# Antibody substitutions against a MORN repeat protein from Moraxella bovoculi

This site on the Moraxella bovoculi MORN repeat-containing protein posed a mixed chemical problem. Its strands placed greasy valine and leucine side chains among threonine hydroxyls and a charged arginine, with a tryptophan nearby. The binder, an antibody Fv, had to cover nonpolar surface without stranding polar groups.

Target sequence: MLAGAVHAKELPERFNELIRTDEGCYLNNSFPKPKETASWTGGCVDGWADGFGVMRWHSDGVLTETYVGEYKKGRINGVGQYTW

Starting heavy and light chains: VH: EVQLQQSGPELVQPGASVKISCKTSGYTITYLAIHWVKQSHGKSLEWIGGIKSDTDETSYKQSFKDKATLTVDKSSSTAYMELNSLTSEDSAVYYCATTNREYWGQGTLVTVSA VL: DILLTQSPAILSVSPGERVSFSCRASQSIIILLHWFQQRINGSPRLLIEYATLSASGIPSRFSGSGSGTDFTLTINSVESEDIADYYCQQVSTDTSTFGSGTKLEIK

Co-folded model of the target and the binder:
Amino acid sequence: MLAGAVHAKELPERFNELIRTDEGCYLNNSFPKPKETASWTGGCVDGWADGFGVMRWHSDGVLTETYVGEYKKGRINGVGQYTW
Amino acid sequence: EVQLQQSGPELVQPGASVKISCKTSGYTITYLAIHWVKQSHGKSLEWIGGIKSDTDETSYKQSFKDKATLTVDKSSSTAYMELNSLTSEDSAVYYCATTNREYWGQGTLVTVSA
Amino acid sequence: DILLTQSPAILSVSPGERVSFSCRASQSIIILLHWFQQRINGSPRLLIEYATLSASGIPSRFSGSGSGTDFTLTINSVESEDIADYYCQQVSTDTSTFGSGTKLEIK
């Protein structure tokens, strides 16, 4: 089991915000920060982040968090790893 | 623009402790992880550990677990590393760096007198 | 422990030449690898994260490639300011390690 991995279950929907990545894909942003942007290297299916890739979050231009793994319909799906 | 300013050089005797500071400006330290890296003269970089500023969660390389202690003071936007029981093998430049090592401090030279 | 082997130890090239740095991991780390530049008397500088992603402000002449165990940093046209040591770092779960570095010299 990877440290920080999130399996096929969706994250709790407490602060769900729709955010558009720099590449134009949408995702459900469960943990918003001030002036937050996202970039995504994976696929974009029907407008949603999808497939394997690297999701990077910046707050006010500063990198705060990265996820490496799979997304499905704009949500984390399957095996992946947060890094900090 | 994030900047990390480290405390100045230290000349210390064997057996002593040293506490190196790393002050963050240009962004709140709260949303950052602060990592510490050792570089002995003429050698590669060696990761010591990291601390998440918002939770104080720490992770250490096993060889440094009894050597280094990482803390963060969010009110002063300053991270600290304390090195204990110093020996000549601890003489090195020590760097702090932010999440994914995006920004780096200027380094702090620690010299343990032989 | 994951060992990162960088080769060669020294690269010597002329200005304008293309140069590639090799980093090989002792087991698969997927894409969990970063590249750093360190000029003489300078702090390390993040160049590439997650094997291929340029860090902010990095000149386009720097690029990264690879996955699994074999990774490459490439400078497509070397400039004199690129004289430095270059390091890879793996960031897989539990342990982070750096390679031993490759020194870039300009003839």
């Amino acid at each position: 089991m990877l440290a920080g991995a999130v399996h096929a279950k969706e994250l709790p929907e407490r602060f769900n915000e729709l955010i558009r990545t720099d590449e134009g894909c949408y995702l459900n942003n469960s943990f918003p920060k001030p002036k937050e942007t996202a970039s995504w290297t994976g696929g974009c299916v029907d407008g949603w982040a999808d497939g394997f890739g690297v999701m990077r979050w910046h707050s006010d231009g500063v990198l705060t968090e990265t996820y490496v793994g799979e997304y499905k319909k704009g949500r984390i799906n399957g095996v992946g790893q947060y890094t900090w | 623009e994030v900047q990390l300013q480290q405390s100045g050089p230290e000349l210390v005797q064997p057996g002593a402790s040293v506490k190196i500071s790393c002050k963050t400006s240009g962004y709140t330290i709260t949303y950052l992880a602060i990592h510490w890296v050792k570089q002995s003269h003429g050698k590669s970089l060696e990761w010591i550990g990291g601390i998440k500023s918002d939770t104080d969660e720490t992770s250490y390389k096993q060889s440094f677990k009894d050597k280094a202690t990482l803390t963060v003071d969010k009110s002063s936007s300053t991270a600290y590393m304390e090195l204990n029981s110093l020996t000549s093998e601890d003489s090195a430049v020590y760097y702090c760096a932010t999440t994914n090592r995006e920004y780096w401090g200027q380094g702090t030279l620690v010299t343990v007198s032989a | 422990d994951i060992l990162l082997t960088q080769s060669p130890a020294i690269l010597s090239v002329s200005p304008g030449e293309r140069v590639s740095f090799s980093c090989r991991a002792s087991q698969s780390i997927i894409i969990l690898l970063h590249w750093f530049q360190q000029r003489i008397n300078g702090s390390p500088r993040l160049l590439i994260e997650y094997a291929t992603l340029s860090a902010s402000g990095i000149p386009s002449r720097f690029s990264g490639s690879g996955s699994g165990t074999d990774f490459t940093l490439t400078i497509n046209s070397v400039e004199s300011e690129d004289i430095a040591d270059y390091y890879c770092q793996q960031v897989s779960t539990d342990t982070s390690t750096f390679g031993s570095g490759t020194k870039l010299e300009i003839k």

All structures, and every gain, loss or tie reported here, were computational estimates rather than measurements. Numbering ran sequentially along each chain. Each step was compared with the parent sequence, the best design up to that point.

## Step 1: Light V91->Y

In silico, the light V91->Y variant's affinity was on par with the parent sequence. The valine in CDR-L3 had only grazed target Q81 and T83, whereas the tyrosine packed on T83. Heavy N100 gained hydrogen bonds to target T83 and the W84 backbone, while heavy Y27 lost target D60. The added contacts brought no net benefit, and the valine stayed.

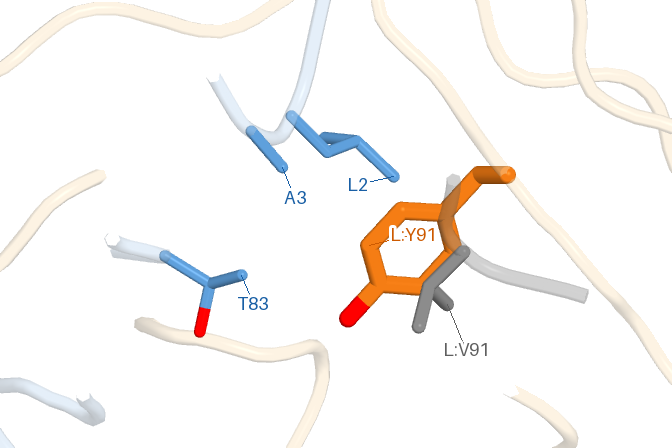
Light V91->Y near target L2, A3 and T83, with the old side chain gray, the new one orange and target residues blue. Here and below, any dashes link polar atoms that lie close in one sampled model; the description keeps to bonds found in a majority of the models.

## Step 2: Heavy Y27->M and A33->F

The binder with heavy Y27->M and A33->F was predicted to underperform the parent sequence. In CDR-H1, Y27 had hydrogen-bonded to target S59 and packed on S59, D60, V62 and T64, while A33 lay against target W84. The variant had no reliable pose, so loss of the phenol and crowding of W84 remained only possible causes. Both substitutions were dropped.

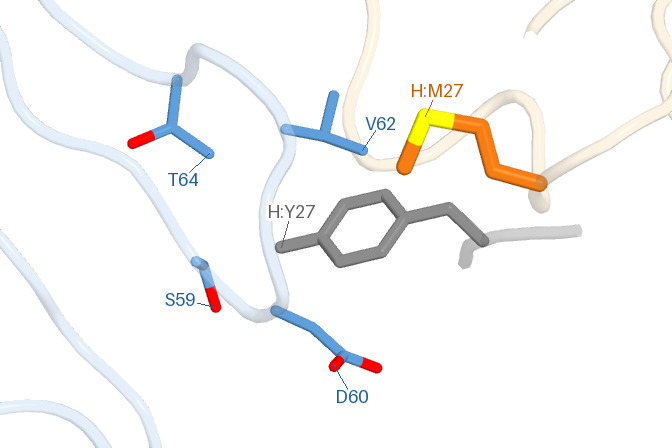
Heavy Y27->M with target S59, D60, V62 and T64.

## Step 3: Heavy Y27->W and light E49->D

The model suggested that heavy Y27->W with light E49->D left affinity where it was. The tryptophan retained only the packing on target V62, though heavy L32 also reached V62 and heavy T99 bonded to the target L63 backbone. In the light framework, the shorter aspartate stopped packing on target R56 but preserved the salt bridge. Neither substitution was retained.

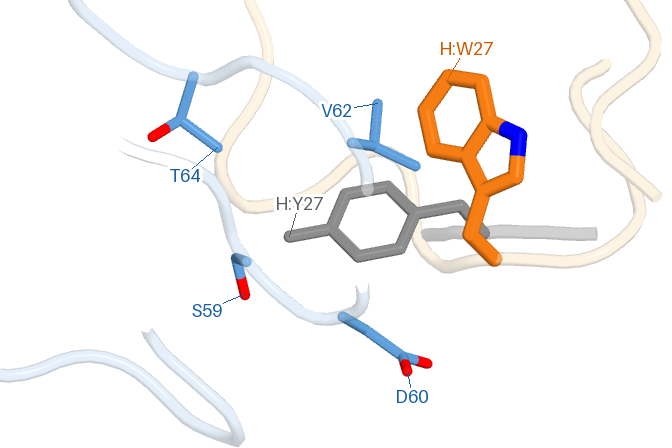
Heavy Y27->W with target S59, D60, V62 and T64.

## Step 4: Light Y50->W

Computationally, the binder carrying light Y50->W bound less favorably than the parent sequence. This CDR-L2 tyrosine had covered target V54, T66, V68 and T83 and hydrogen-bonded to T83. The variant could not be placed with confidence. The larger indole may have fitted these strands poorly, and it was rejected.

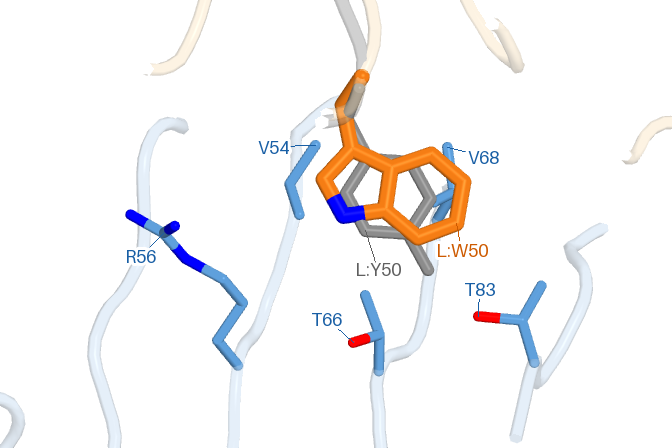
Light Y50->W with target V54, R56, T66, V68 and T83.

## Step 5: Heavy R101->L

The heavy R101->L variant's predicted engagement with the target intensified. The CDR-H3 arginine had hydrogen-bonded to the target W84 backbone, whereas the leucine made no persistent contact. Heavy N100 gained a bond to target T83, and light E49 stopped packing on target R56. That N100 bond had also appeared without benefit in step 1, so the contacts did not explain the gain, although shedding a charge may have lowered the cost of desolvation. This variant became the parent sequence.

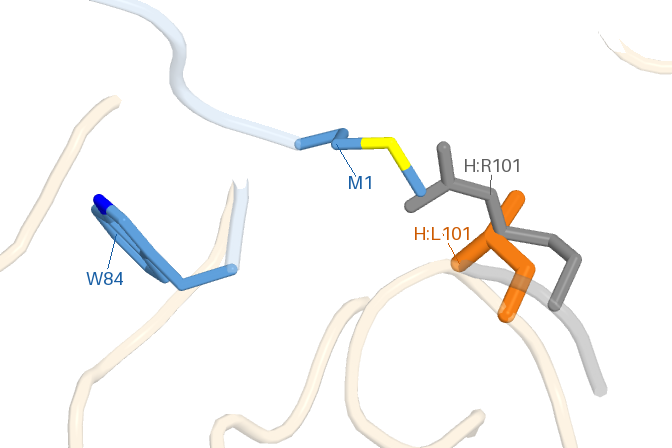
Heavy R101->L near target M1 and W84.

## Step 6: Light L32->F and Y50->F

With light L32->F and Y50->F, modelled binding was superior to that of the parent sequence. In CDR-L1, F32 extended the leucine's packing on target V68 to Q81 and T83. F50 gave up the hydrogen bond to target T83 but packed on V54, T66, V68 and T83. The light S54 backbone also bonded to target R56. Broader nonpolar coverage of the strands plausibly helped, though neither substitution was tested alone. Both entered the parent sequence.

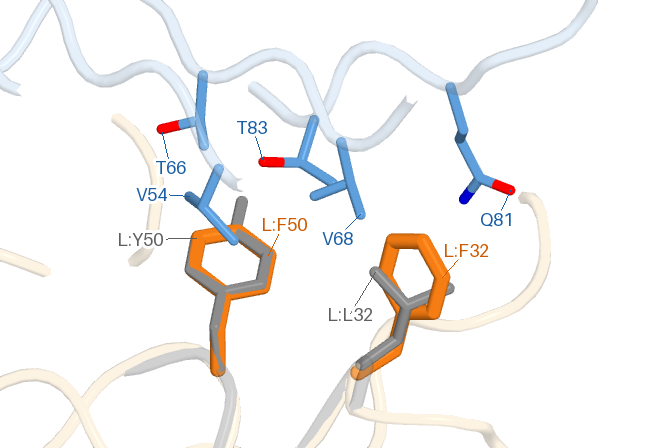
Light Y50->F and L32->F with target V54, T66, V68, Q81 and T83.

## Step 7: Heavy H35->N

The heavy H35->N variant's computed affinity was level with the parent sequence. The CDR-H1 histidine had packed on target W84 and bonded to its backbone, while the asparagine bonded to the target M1 backbone instead. Light I31 lost target V68, and light F32 lost target T83. The histidine thus appeared replaceable, but it stayed.

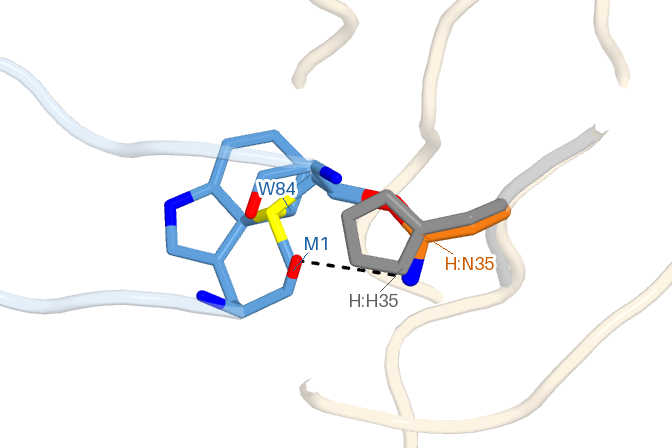
Heavy H35->N with target M1 and W84, the old binder laid onto the new pose.

## Step 8: Heavy Y27->W and light E49->Q

The binder with heavy Y27->W and light E49->Q fell short of the parent sequence in the prediction. The tryptophan packed on target S59, D60 and V62 but lost T64 and the bond to S59. The glutamine reduced the salt bridge with target R56 to a hydrogen bond. Because the same tryptophan had been tolerated alongside aspartate in step 3, the lost charge was the likelier cause, although the parent sequences differed. The pair was discarded.

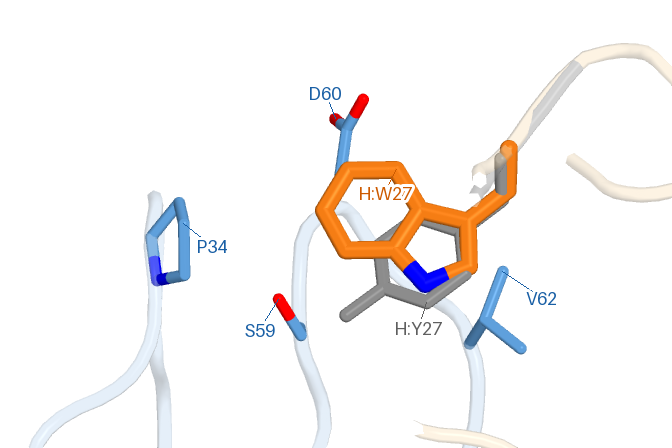
Heavy Y27->W with target P34, S59, D60 and V62, the old binder laid onto the new pose.

## Step 9: Heavy S59->M

According to the model, heavy S59->M left affinity about the same. The CDR-H2 serine had packed on target W84, whereas the methionine merely brushed target L2. The serine's contact therefore seemed to contribute little, and the parent sequence was unchanged.

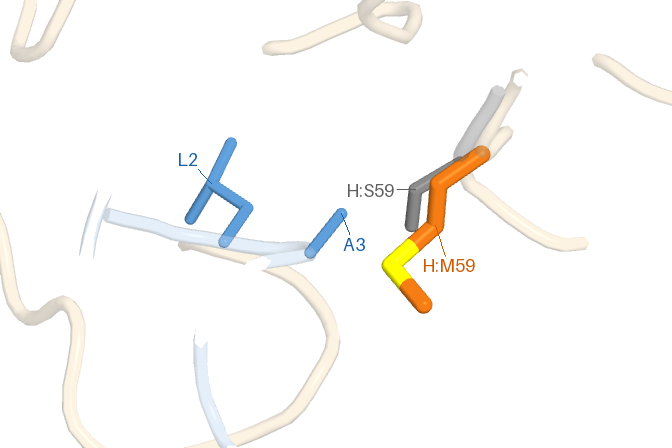
Heavy S59->M near target L2 and A3, the old binder laid onto the new pose.

## Step 10: Heavy L32->D and T99->D

Computationally, the binder carrying heavy L32->D and T99->D bound far less favorably than the parent sequence. L32 in CDR-H1 had lain at the edge of target V62 and L63, and T99 in CDR-H3 had packed on target T64 and W84. No dependable pose emerged. Carboxylates were probably costly to bury against this largely nonpolar surface, and both were rejected.

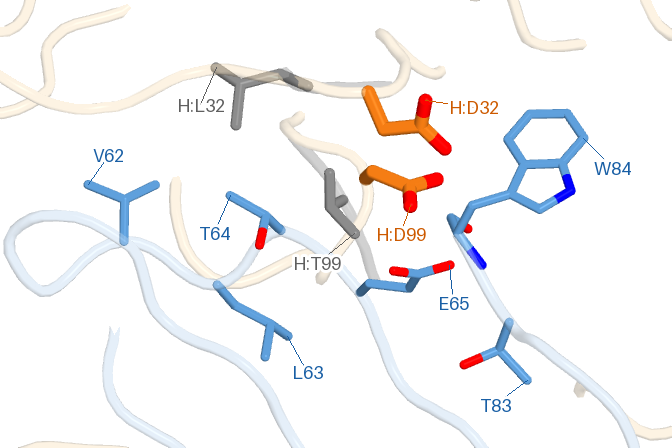
Heavy T99->D and L32->D with target V62, L63, T64, E65, T83 and W84, the variant laid onto the earlier design's pose.

## Step 11: Heavy T99->N and light F32->L

With heavy T99->N and light F32->L, predicted engagement with the target faded. The asparagine still packed on target T64 and W84 and added a bond to the T64 backbone. The leucine kept target V68 but relinquished Q81 and T83. Heavy Y27 lost target T64 and heavy S59 lost target W84, while heavy H35 and W47 met target M1. Either substitution could have been responsible, and neither was kept.

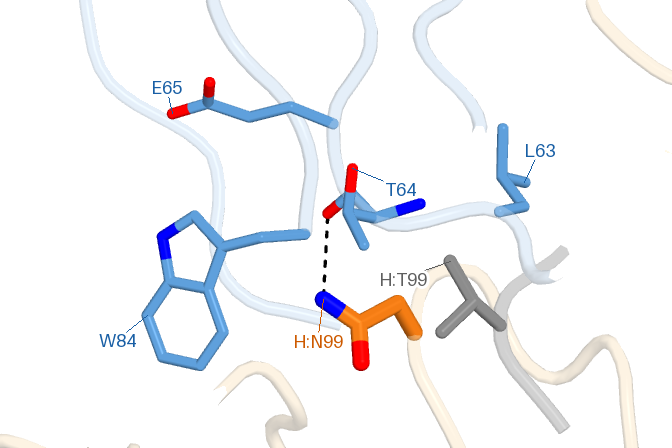
Heavy T99->N with target L63, T64, E65 and W84.

## Step 12: Heavy A33->Y and G50->K

Set against the parent sequence, the heavy A33->Y and G50->K variant was far inferior in modelled binding. A33 had packed on target W84, and G50 in CDR-H2 had only just reached it. As with the ring at heavy position 33 in step 2, no trustworthy pose was obtained. The small residues probably left room for the target indole, so both stayed.

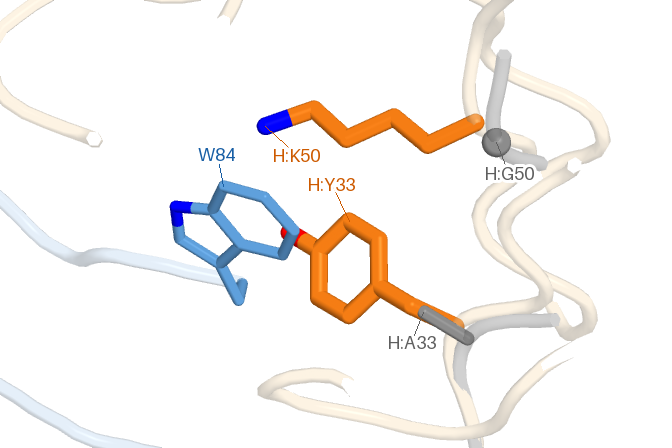
Heavy A33->Y and G50->K with target W84.

## Step 13: Light F32->T and F50->M

In silico, the light F32->T and F50->M variant's affinity was comparable to the parent sequence. The methionine covered target V54, T66, V68 and T83 as the ring had, while the threonine only skimmed Q81 and T83. Light I31 gained target F52, and light S92 lost its backbone bond to target Q81. Heavy S59 shifted from target W84 to M1, and heavy Y27 lost target T64. Rings were apparently not essential in this combination, but the phenylalanines stayed.

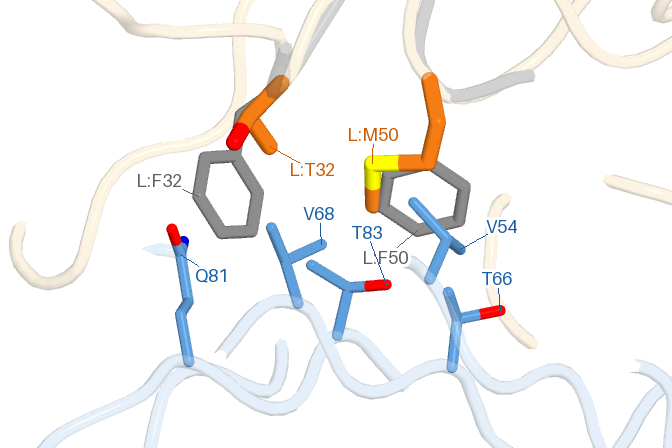
Light F50->M and F32->T with target V54, T66, V68, Q81 and T83, the old binder laid onto the new pose.

## Step 14: Heavy Y31->S and light I31->L

The binder with heavy Y31->S and light I31->L was expected to underperform the parent sequence. The CDR-H1 tyrosine had packed on target K33, whereas the serine only grazed target T64. In CDR-L1, the leucine added target F52 and V54 to the existing V68 contact. Heavy Y27 gained a bond to the target S59 backbone but lost T64, and light S54 lost its bond to target R56. Wider light-chain packing apparently failed to offset the losses, and the pair was dropped.

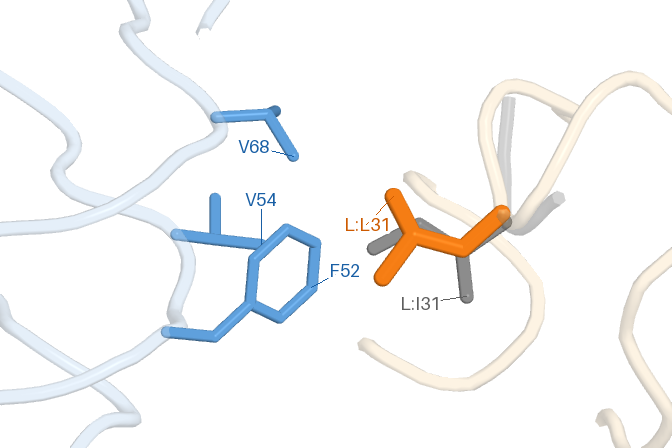
Light I31->L with target F52, V54 and V68.

## Step 15: Heavy T99->P and light I31->V

The model suggested that heavy T99->P with light I31->V left affinity lower than before. The proline still packed on target T64 and W84, but heavy E102 lost hold of target L63 and heavy Y27 of T64. The shorter valine barely reached target F52 and V68. New heavy-chain contacts with target M1 and L2 did not compensate. The proline may have distorted CDR-H3, though its effect was not isolated, and neither substitution was retained.

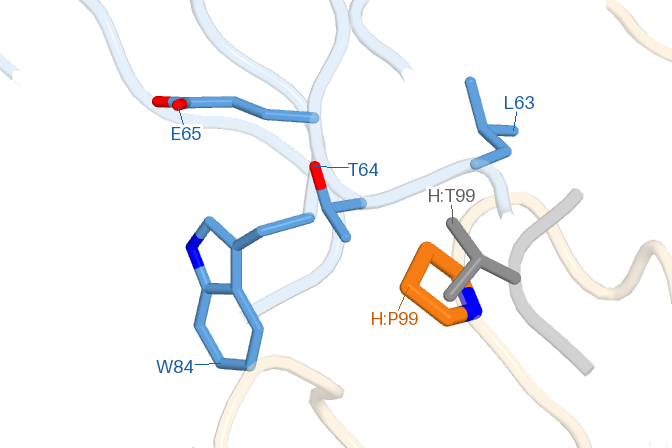
Heavy T99->P with target L63, T64, E65 and W84.

## Step 16: Heavy E102->Y

Computationally, the binder carrying heavy E102->Y bound less well than the parent sequence. The CDR-H3 glutamate had packed on target L63 and hydrogen-bonded to its backbone. The tyrosine kept only the packing, and light S54 lost its bond to target R56. This single substitution suggested that pairing with the strand backbone mattered more than bulk, and the glutamate stayed.

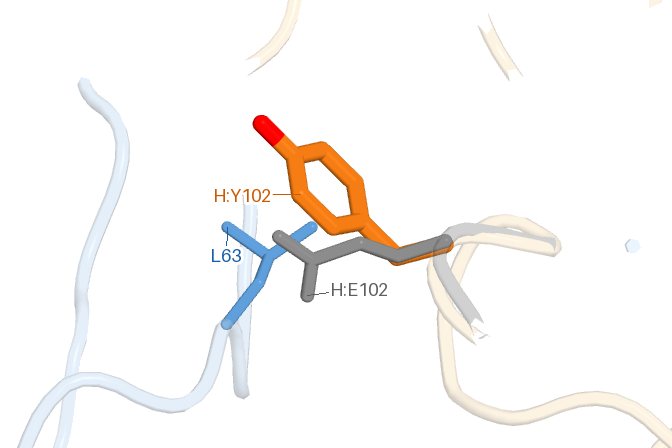
Heavy E102->Y with target L63, the old binder laid onto the new pose.

## Step 17: Heavy Y31->I and S59->A

With heavy Y31->I and S59->A, computed engagement with the target weakened. The isoleucine packed on target T64 instead of K33, and neighboring heavy Y27 lost target S59 and T64. The alanine preserved the packing on target W84. Together with steps 9 and 14, this pointed toward removal of heavy Y31, whose ring may have rested on the lysine's aliphatic stem and steadied CDR-H1. Both substitutions were discarded.

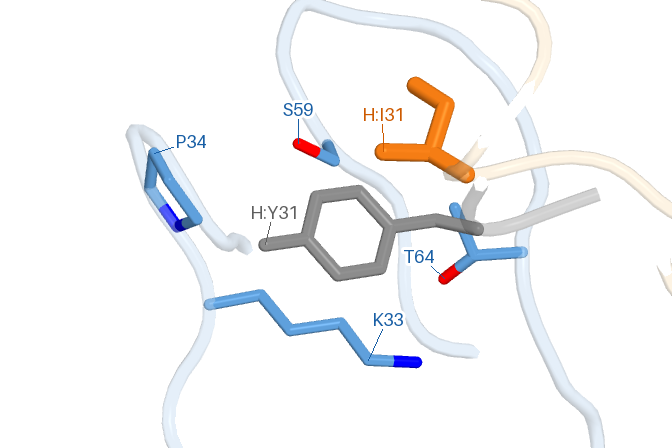
Heavy Y31->I with target K33, P34, S59 and T64.

## Step 18: Heavy I51->L and light S54->Y

The heavy I51->L and light S54->Y variant was superior to the parent sequence in predicted binding. In CDR-H2, leucine stayed as marginal to target W84 as isoleucine had been. In CDR-L2, the tyrosine made the same backbone bond to target R56 as the serine. The contacts therefore did not explain the gain, which may have reflected loop conformation. Both substitutions were kept.

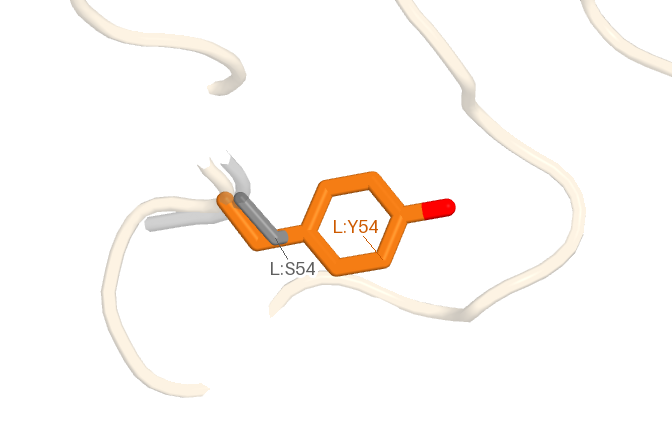
Light S54->Y, with no target residue close enough to be drawn.

## The final design and what the predictions favored

The best design combined heavy I51->L and R101->L with light L32->F, Y50->F and S54->Y. It was predicted to bind far better than the starting design, with moderate confidence in the modelled interface.

Final sequence: VH: EVQLQQSGPELVQPGASVKISCKTSGYTITYLAIHWVKQSHGKSLEWIGGLKSDTDETSYKQSFKDKATLTVDKSSSTAYMELNSLTSEDSAVYYCATTNLEYWGQGTLVTVSA VL: DILLTQSPAILSVSPGERVSFSCRASQSIIIFLHWFQQRINGSPRLLIEFATLYASGIPSRFSGSGSGTDFTLTINSVESEDIADYYCQQVSTDTSTFGSGTKLEIK

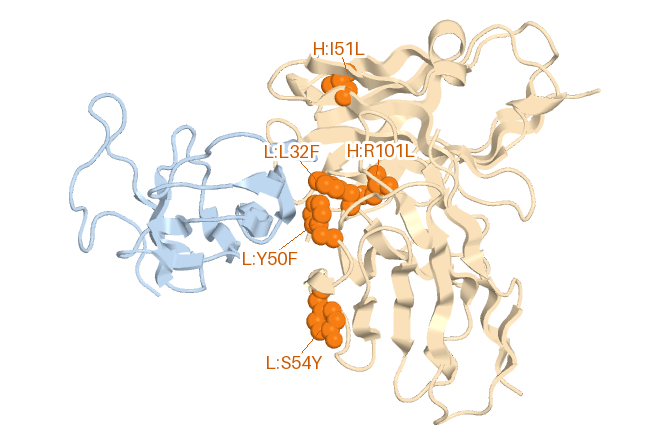
The final complex, with the target pale blue, the binder pale orange and side chains differing from the start as orange spheres.

The predictions favored nonpolar coverage of target V54, T66, V68 and T83. Light position 50 supplied it with phenylalanine or, in one pairing, methionine, supported by light I31 and F32. Target R56 appeared to want a carboxylate at light position 49.

On the heavy chain, the favored arrangement kept Y27 on target S59 and V62, Y31 near target K33, and T99 against target T64 and W84. N100 hydrogen-bonded to target T66 and T83, and E102 to the target L63 backbone. Small residues at heavy positions 33 and 50 seemed to leave space for target W84, and leucine was preferred to arginine at heavy position 101.

The changes to avoid were tryptophan at light position 50, tyrosine at heavy position 102 and, on the evidence of paired substitutions, bulk around target W84, aspartates at heavy positions 32 and 99, and loss of the charge facing target R56.